# Substitutions in a minibinder against an endonuclease

The target was an endonuclease, or possibly one domain of it.

Target sequence: MATKKPKLELEKETRERIASFFRSSGYVVQQEVKNPYGRADIIIKEYLPSGELRVHIVEVKRRNDSNSLKESISQLRHYAMHYGSNTKLYFCTSDKSKLSEESKRIMQANPDILYKVF

Starting binder sequence: SEEEEDERLLRKYERELRRLEREEARLEASGDSSGAARRALADVRAMRNEVRFDLFLVRERMARQ

Predicted structure:
């Protein structure tokens, strides 16, 4: 029997499942990390064979409305200022509903930010 | 339907992952250590990792349905 979970528990569970996936894949994973420019939900550090560092910055939100997208994009961009050009930016949501027209425009304006549904 | 779309995405990502894994193996087997070859291998591995993540997400969604 499936039961509904509180919205905060679903977001935390999603964050933990994503972090677990990357840890099991051999990456260094940190959660709830701050730097001088902002905070990130999940930071994944990938050390390439060349010695180059690639950083994956993930924001996890329950909703996919325009306000959630704007907030997340701002947090992603501010946090990424610390790492320069070798970053990957992700917006992950458990909201399966179609993006509003405003949200679509926001994502079209930010093509380097990857939209993922969990 | 969402279920049909998720099944379509699953098949797509599985095919794409197999393609990228074959290309990775080919590049590894070539023995070419030039800068260009190293960049090509890194690019293929980056794409493979993104497909692995997408595949993980689709599988998790399908498991919840």
């Amino acid at each position: 029997m499936a039961t509904k979970k509180p919205k905060l528990e679903l977001e935390k569970e999603t964050r933990e499942r994503i972090a677990s996936f990357f840890r099991s894949s051999g990456y260094v994973v940190q959660q709830e990390v701050k730097n001088p420019y902002g905070r990130a939900d999940i930071i994944i550090k990938e050390y390439l064979p060349s010695g180059e560092l690639r950083v994956h910055i993930v924001e996890v939100k329950r909703r996919n409305d325009s306000n959630s997208l704007k907030e997340s994009i701002s947090q992603l961009r501010h946090y990424a200022m610390h790492y320069g050009s070798n970053t990957k930016l992700y917006f992950c949501t458990s909201d399966k509903s179609k993006l509003s027209e405003e949200s679509k425009r926001i994502m079209q304006a930010n093509p380097d930010i990857l939209y993922k549904v969990f | 339907s969402e279920e049909e779309e998720d099944e379509r995405l699953l098949r797509k990502y599985e095919r794409e992952l197999r393609r990228l894994e074959r290309e990775e193996a080919r590049l590894e087997a070539s023995g070419d250590s030039s800068g260009a070859a190293r960049r090509a291998l890194a690019d293929v591995r980056a794409m493979r990792n993104e497909v692995r993540f997408d595949l993980f997400l689709v599988r998790e969604r399908m498991a919840r349905q």

Every structure and binding outcome described here was predicted by computation rather than measured.

## The binder's second helix

F53→I greatly impaired predicted binding. In the starting design, the binder's F53 lay against the target's I18, F21, F22, Y90 and C92, whereas the variant could not be placed reliably on the target. Isoleucine is also hydrophobic, but it is smaller and branches near the backbone, so it probably could not cover this aromatic patch as a flat ring did.

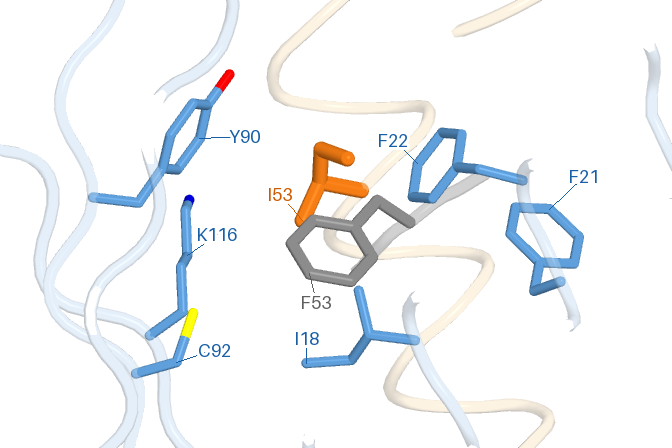
F53→I beside the target's I18, F21, F22, Y90, C92 and K116, with the old side chain gray, the new one orange and target residues blue. The close-ups each come from a single predicted structure, whose polar contacts are dashed; the text goes by what most predictions agree on, which may be fewer bonds.

Between R64→V and the starting design, the predicted advantage lay heavily with the starting design. The binder's R64, near the end of the second helix, had rested on the target's F118, and with valine no dependable complex emerged. Arginine's long side chain can lie along an aromatic ring, a reach that valine presumably lacked.

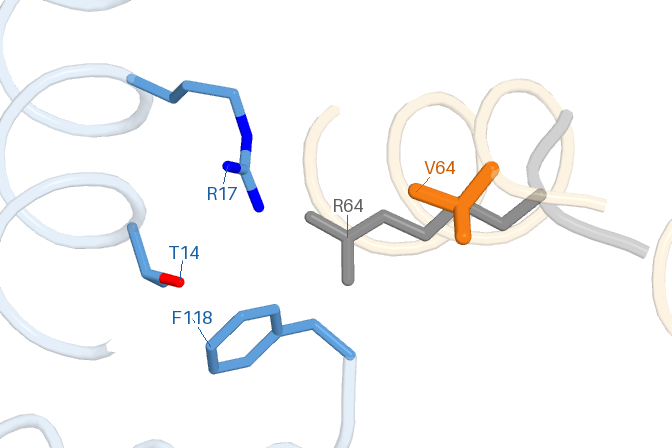
R64→V with the target's T14, R17 and F118.

With A46→D on the binder, predicted binding rose. Alanine had only grazed R54 on a target strand, but aspartate formed a salt bridge with it, and the binder's F53 gained contact with the target's K116. The new charge pair apparently outweighed any repulsion from the target's nearby E46. This variant became the working design, the basis for further substitutions and comparisons.

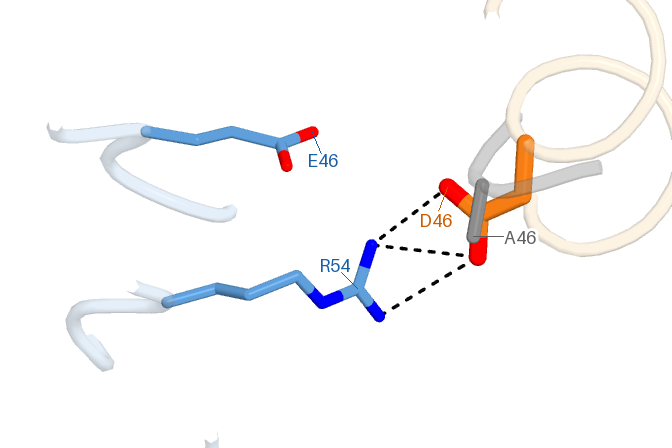
A46→D with the target's E46 and R54.

## The first helix and the aromatic patch

Introducing E28→R left the computed affinity essentially unchanged. Neither glutamate nor arginine at this position in the binder's first helix made lasting contact with the target, which may explain why reversing the charge mattered so little. The working design kept E28.

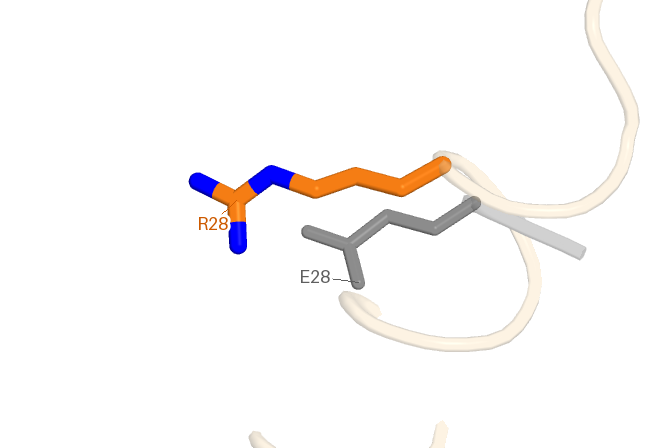
E28→R, with no target residue near enough to be drawn.

The F53→I form, now carrying D46, was predicted to perform far worse than the working design. The binder's phenylalanine had contacted the target's I18, F21, F22, Y90 and K116, and replacing it again left the binding mode uncertain. The salt bridge gained at binder position 46 evidently could not make up for the ring.

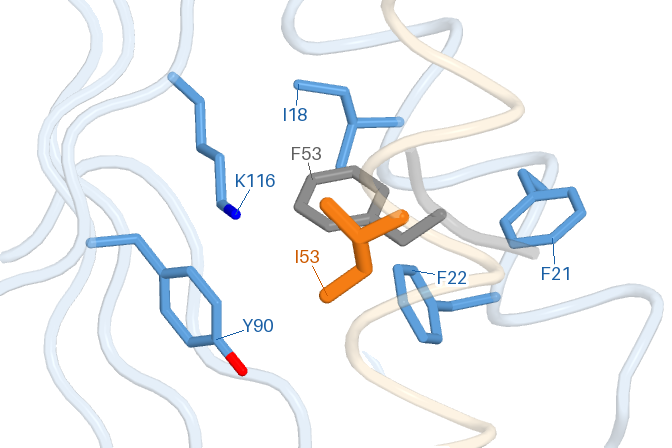
F53→I with the target's I18, F21, F22, Y90 and K116.

N49→H amounted to a severe downgrade in predicted binding. The binder's N49, in the second helix, had hydrogen-bonded to Y27 in a target loop. Histidine kept that bond and also pressed against Y27, while the binder's R52 gained contact with the target's F21 and a hydrogen bond to its S25. These gains did not explain the decline, and the substitution was dropped.

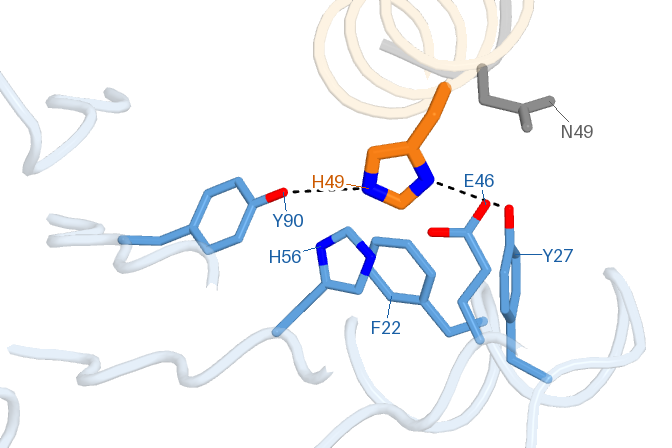
N49→H with the target's F22, Y27, E46, H56 and Y90.

N49→Y also sharply weakened modelled binding. Tyrosine gave up the hydrogen bond to the target's Y27, instead lying against its F22, Y27 and H56 and hydrogen-bonding to H56. The binder's E50 gained a hydrogen bond to the target's Y90, but the binder's F56 lost contact with the target's F118.

Since histidine had kept the Y27 bond and still fared badly, losing that bond could not explain both results. Either ring may have been too bulky for a site suited to asparagine, which was retained.

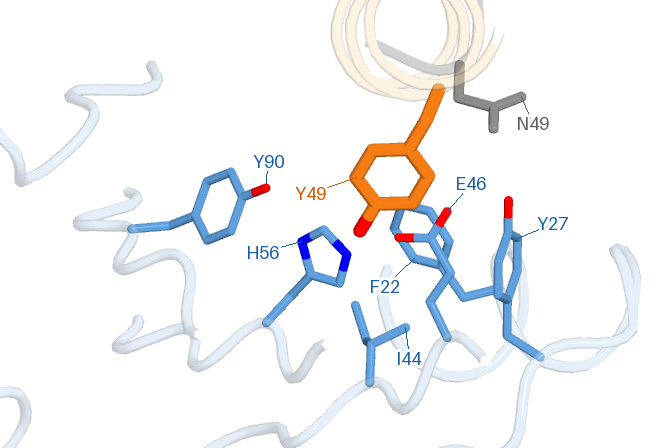
N49→Y with the target's F22, Y27, I44, E46, H56 and Y90.

## The binder's amino-terminal end

E3→R and the working design were roughly tied in predicted binding. Neither side chain, at the start of the binder's first helix, engaged the target consistently, so the charge there probably counted for little. E3 was kept.

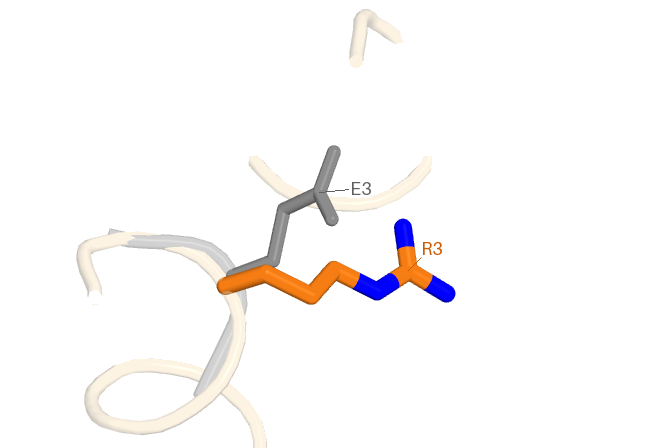
E3→R, with no target residue within drawing range.

With D6→W on the binder, predicted binding fell steeply. Aspartate had formed a salt bridge with K96 in a target loop, whereas tryptophan found no stable partner. The binder's E60 also lost contact with the target's F118, and its R61 lost a hydrogen bond to the backbone of the target's V117. The salt bridge may therefore have helped to seat this whole end of the interface, and D6 was retained.

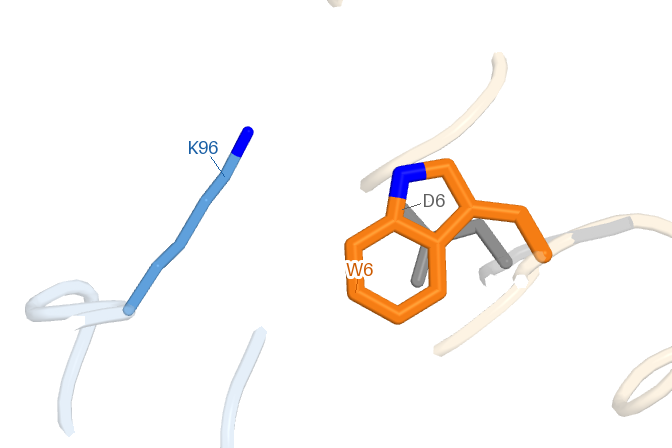
D6→W with the target's K96.

## Around the target's F118

Introducing F56→E greatly decreased the predicted affinity. The binder's F56, roughly a helical turn beyond F53, had nestled among R17, I18 and F21 of a target helix and the terminal F118. The variant had no well-defined bound position. Although glutamate might in principle pair with R17, it probably paid heavily for removing a ring and placing a charge among hydrophobic groups.

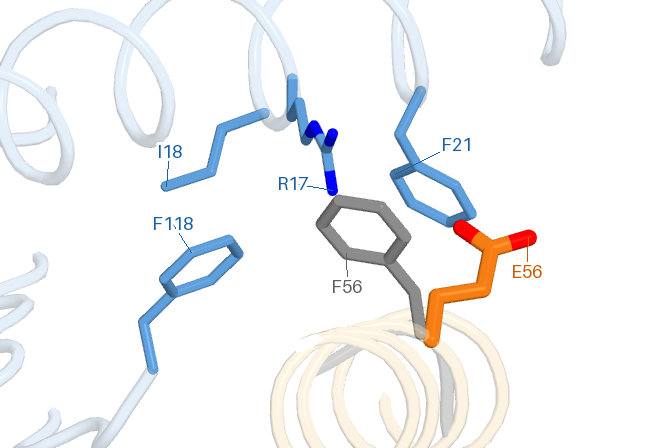
F56→E laid onto the earlier design's pose, with the target's R17, I18, F21 and F118.

The R61→V form was predicted to bind far less well than the working design. The binder's R61 had stretched along the target's K96, V117 and F118 and hydrogen-bonded to the V117 backbone, despite sitting near the positive charge of K96. Valine yielded no trustworthy model of the complex. Its short side chain probably could not span these residues, and it has no hydrogen-bond donor.

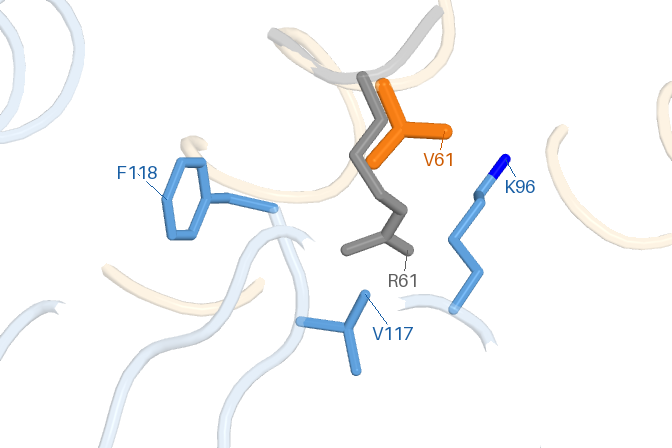
R61→V with the target's K96, V117 and F118.

R61→E was likewise a major setback for predicted binding. Glutamate offered a charge complementary to the target's K96, yet this variant also failed to settle convincingly on the target. Together, the two substitutions suggested that arginine's length and its bond to the V117 backbone mattered more than the nearby like charge. R61 stayed.

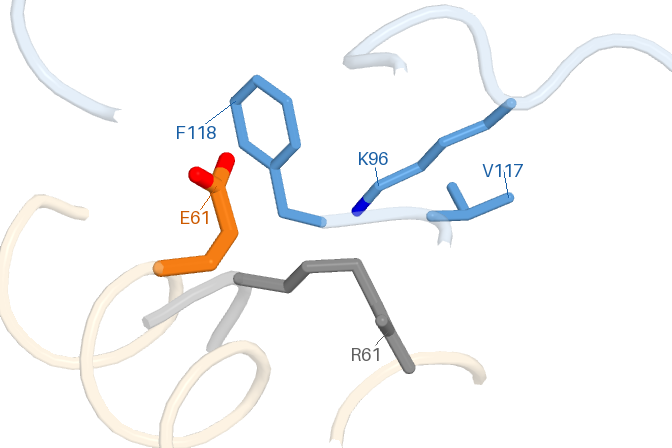
R61→E with the target's K96, V117 and F118.

E60→R severely impaired computed binding. The binder's E60 had formed a salt bridge with the target's R17 while touching its F118, and after the substitution no reliable arrangement was found. Reversing the charge probably turned attraction to R17 into repulsion, so glutamate was kept.

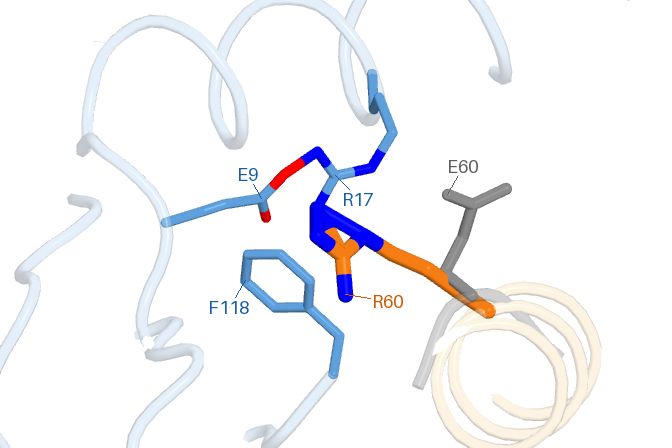
E60→R with the target's E9, R17 and F118.

## Positions along both helices

Between M62→L and the working design, the predicted advantage went to the variant. Neither methionine nor leucine, late in the binder's second helix, touched the target consistently, so contacts did not explain the gain. An effect on the binder's own helix or packing was possible but unproven. The working design now carried both D46 and L62.

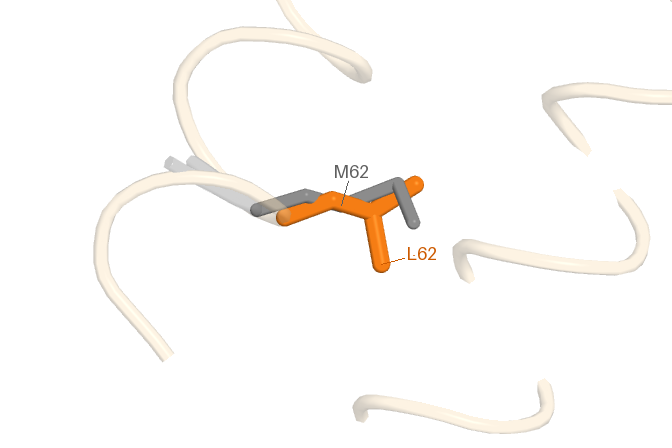
M62→L, with no target residue close enough to appear.

With D54→V on the binder, predicted binding dropped sharply. The binder's D54 had paired with K116 on a target strand, and the variant could not be positioned with any certainty. Valine cannot form that salt bridge and is also poorly suited to helices, and either factor may have contributed. D54 was retained.

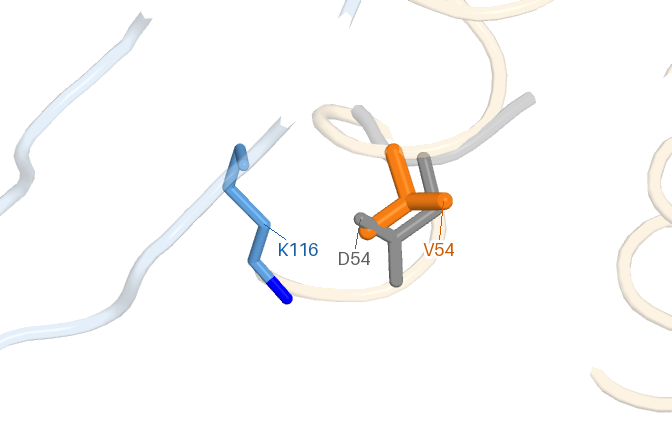
D54→V with the target's K116.

Introducing E28→R into the updated working design again left the predicted affinity about the same. Binder position 28 stayed out of regular contact with the target with either side chain. Elsewhere, the binder's R64 came near the like-charged R17 of the target, at no evident cost. The substitution was not carried forward.

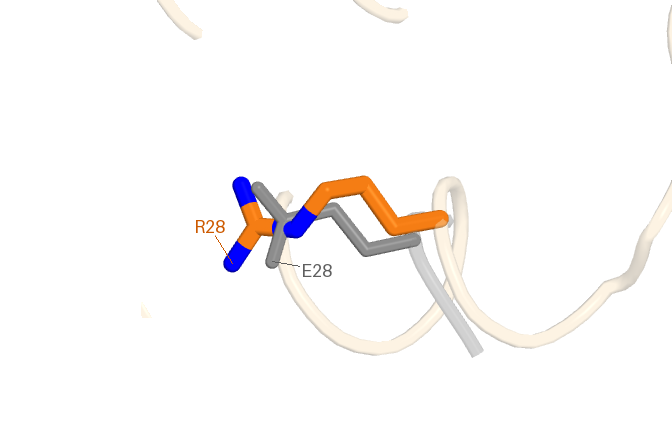
E28→R, with no target residue in range of the close-up.

## The resulting complex

The best design overall combined A46→D/M62→L. It was predicted to bind far better than the starting design, and its interface was modelled with confidence.

Final binder sequence: SEEEEDERLLRKYERELRRLEREEARLEASGDSSGAARRALADVRDMRNEVRFDLFLVRERLARQ

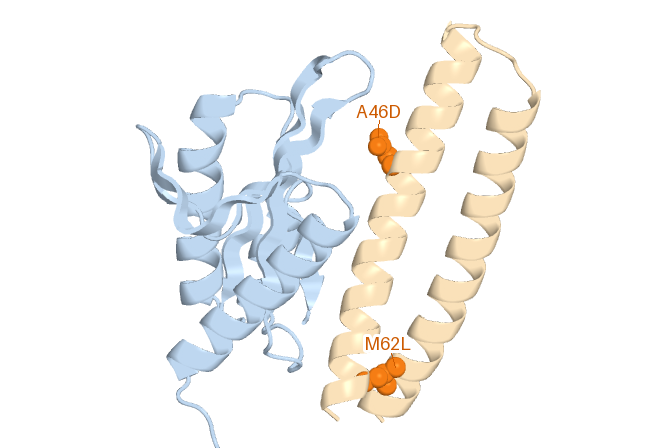
The whole final complex, with the target pale blue, the binder pale orange and the side chains that differ from the start as orange spheres.

## What this target wants from a binder

The predictions favored aromatic rings at binder positions 53 and 56, covering the target surface formed by I18, F21, F22, Y90 and F118. Around these, they favored acidic side chains facing the target's basic ones: the binder's D6 with K96, D46 with R54, D54 with K116 and E60 with R17.

Long arginines were preferred at binder positions 61 and 64, where they lay against the target's F118 and hydrogen-bonded to the backbone of its V117 and F118, respectively. A compact asparagine suited binder position 49, beside the target's Y27. Leucine was favored over methionine at binder position 62 for reasons that remained unclear, while positions 3 and 28 tolerated a charge reversal.

The changes to avoid, according to the predictions, were removing either phenylalanine ring, shortening the two arginines, breaking the salt bridges and putting a ring at binder position 49, even when it added contacts.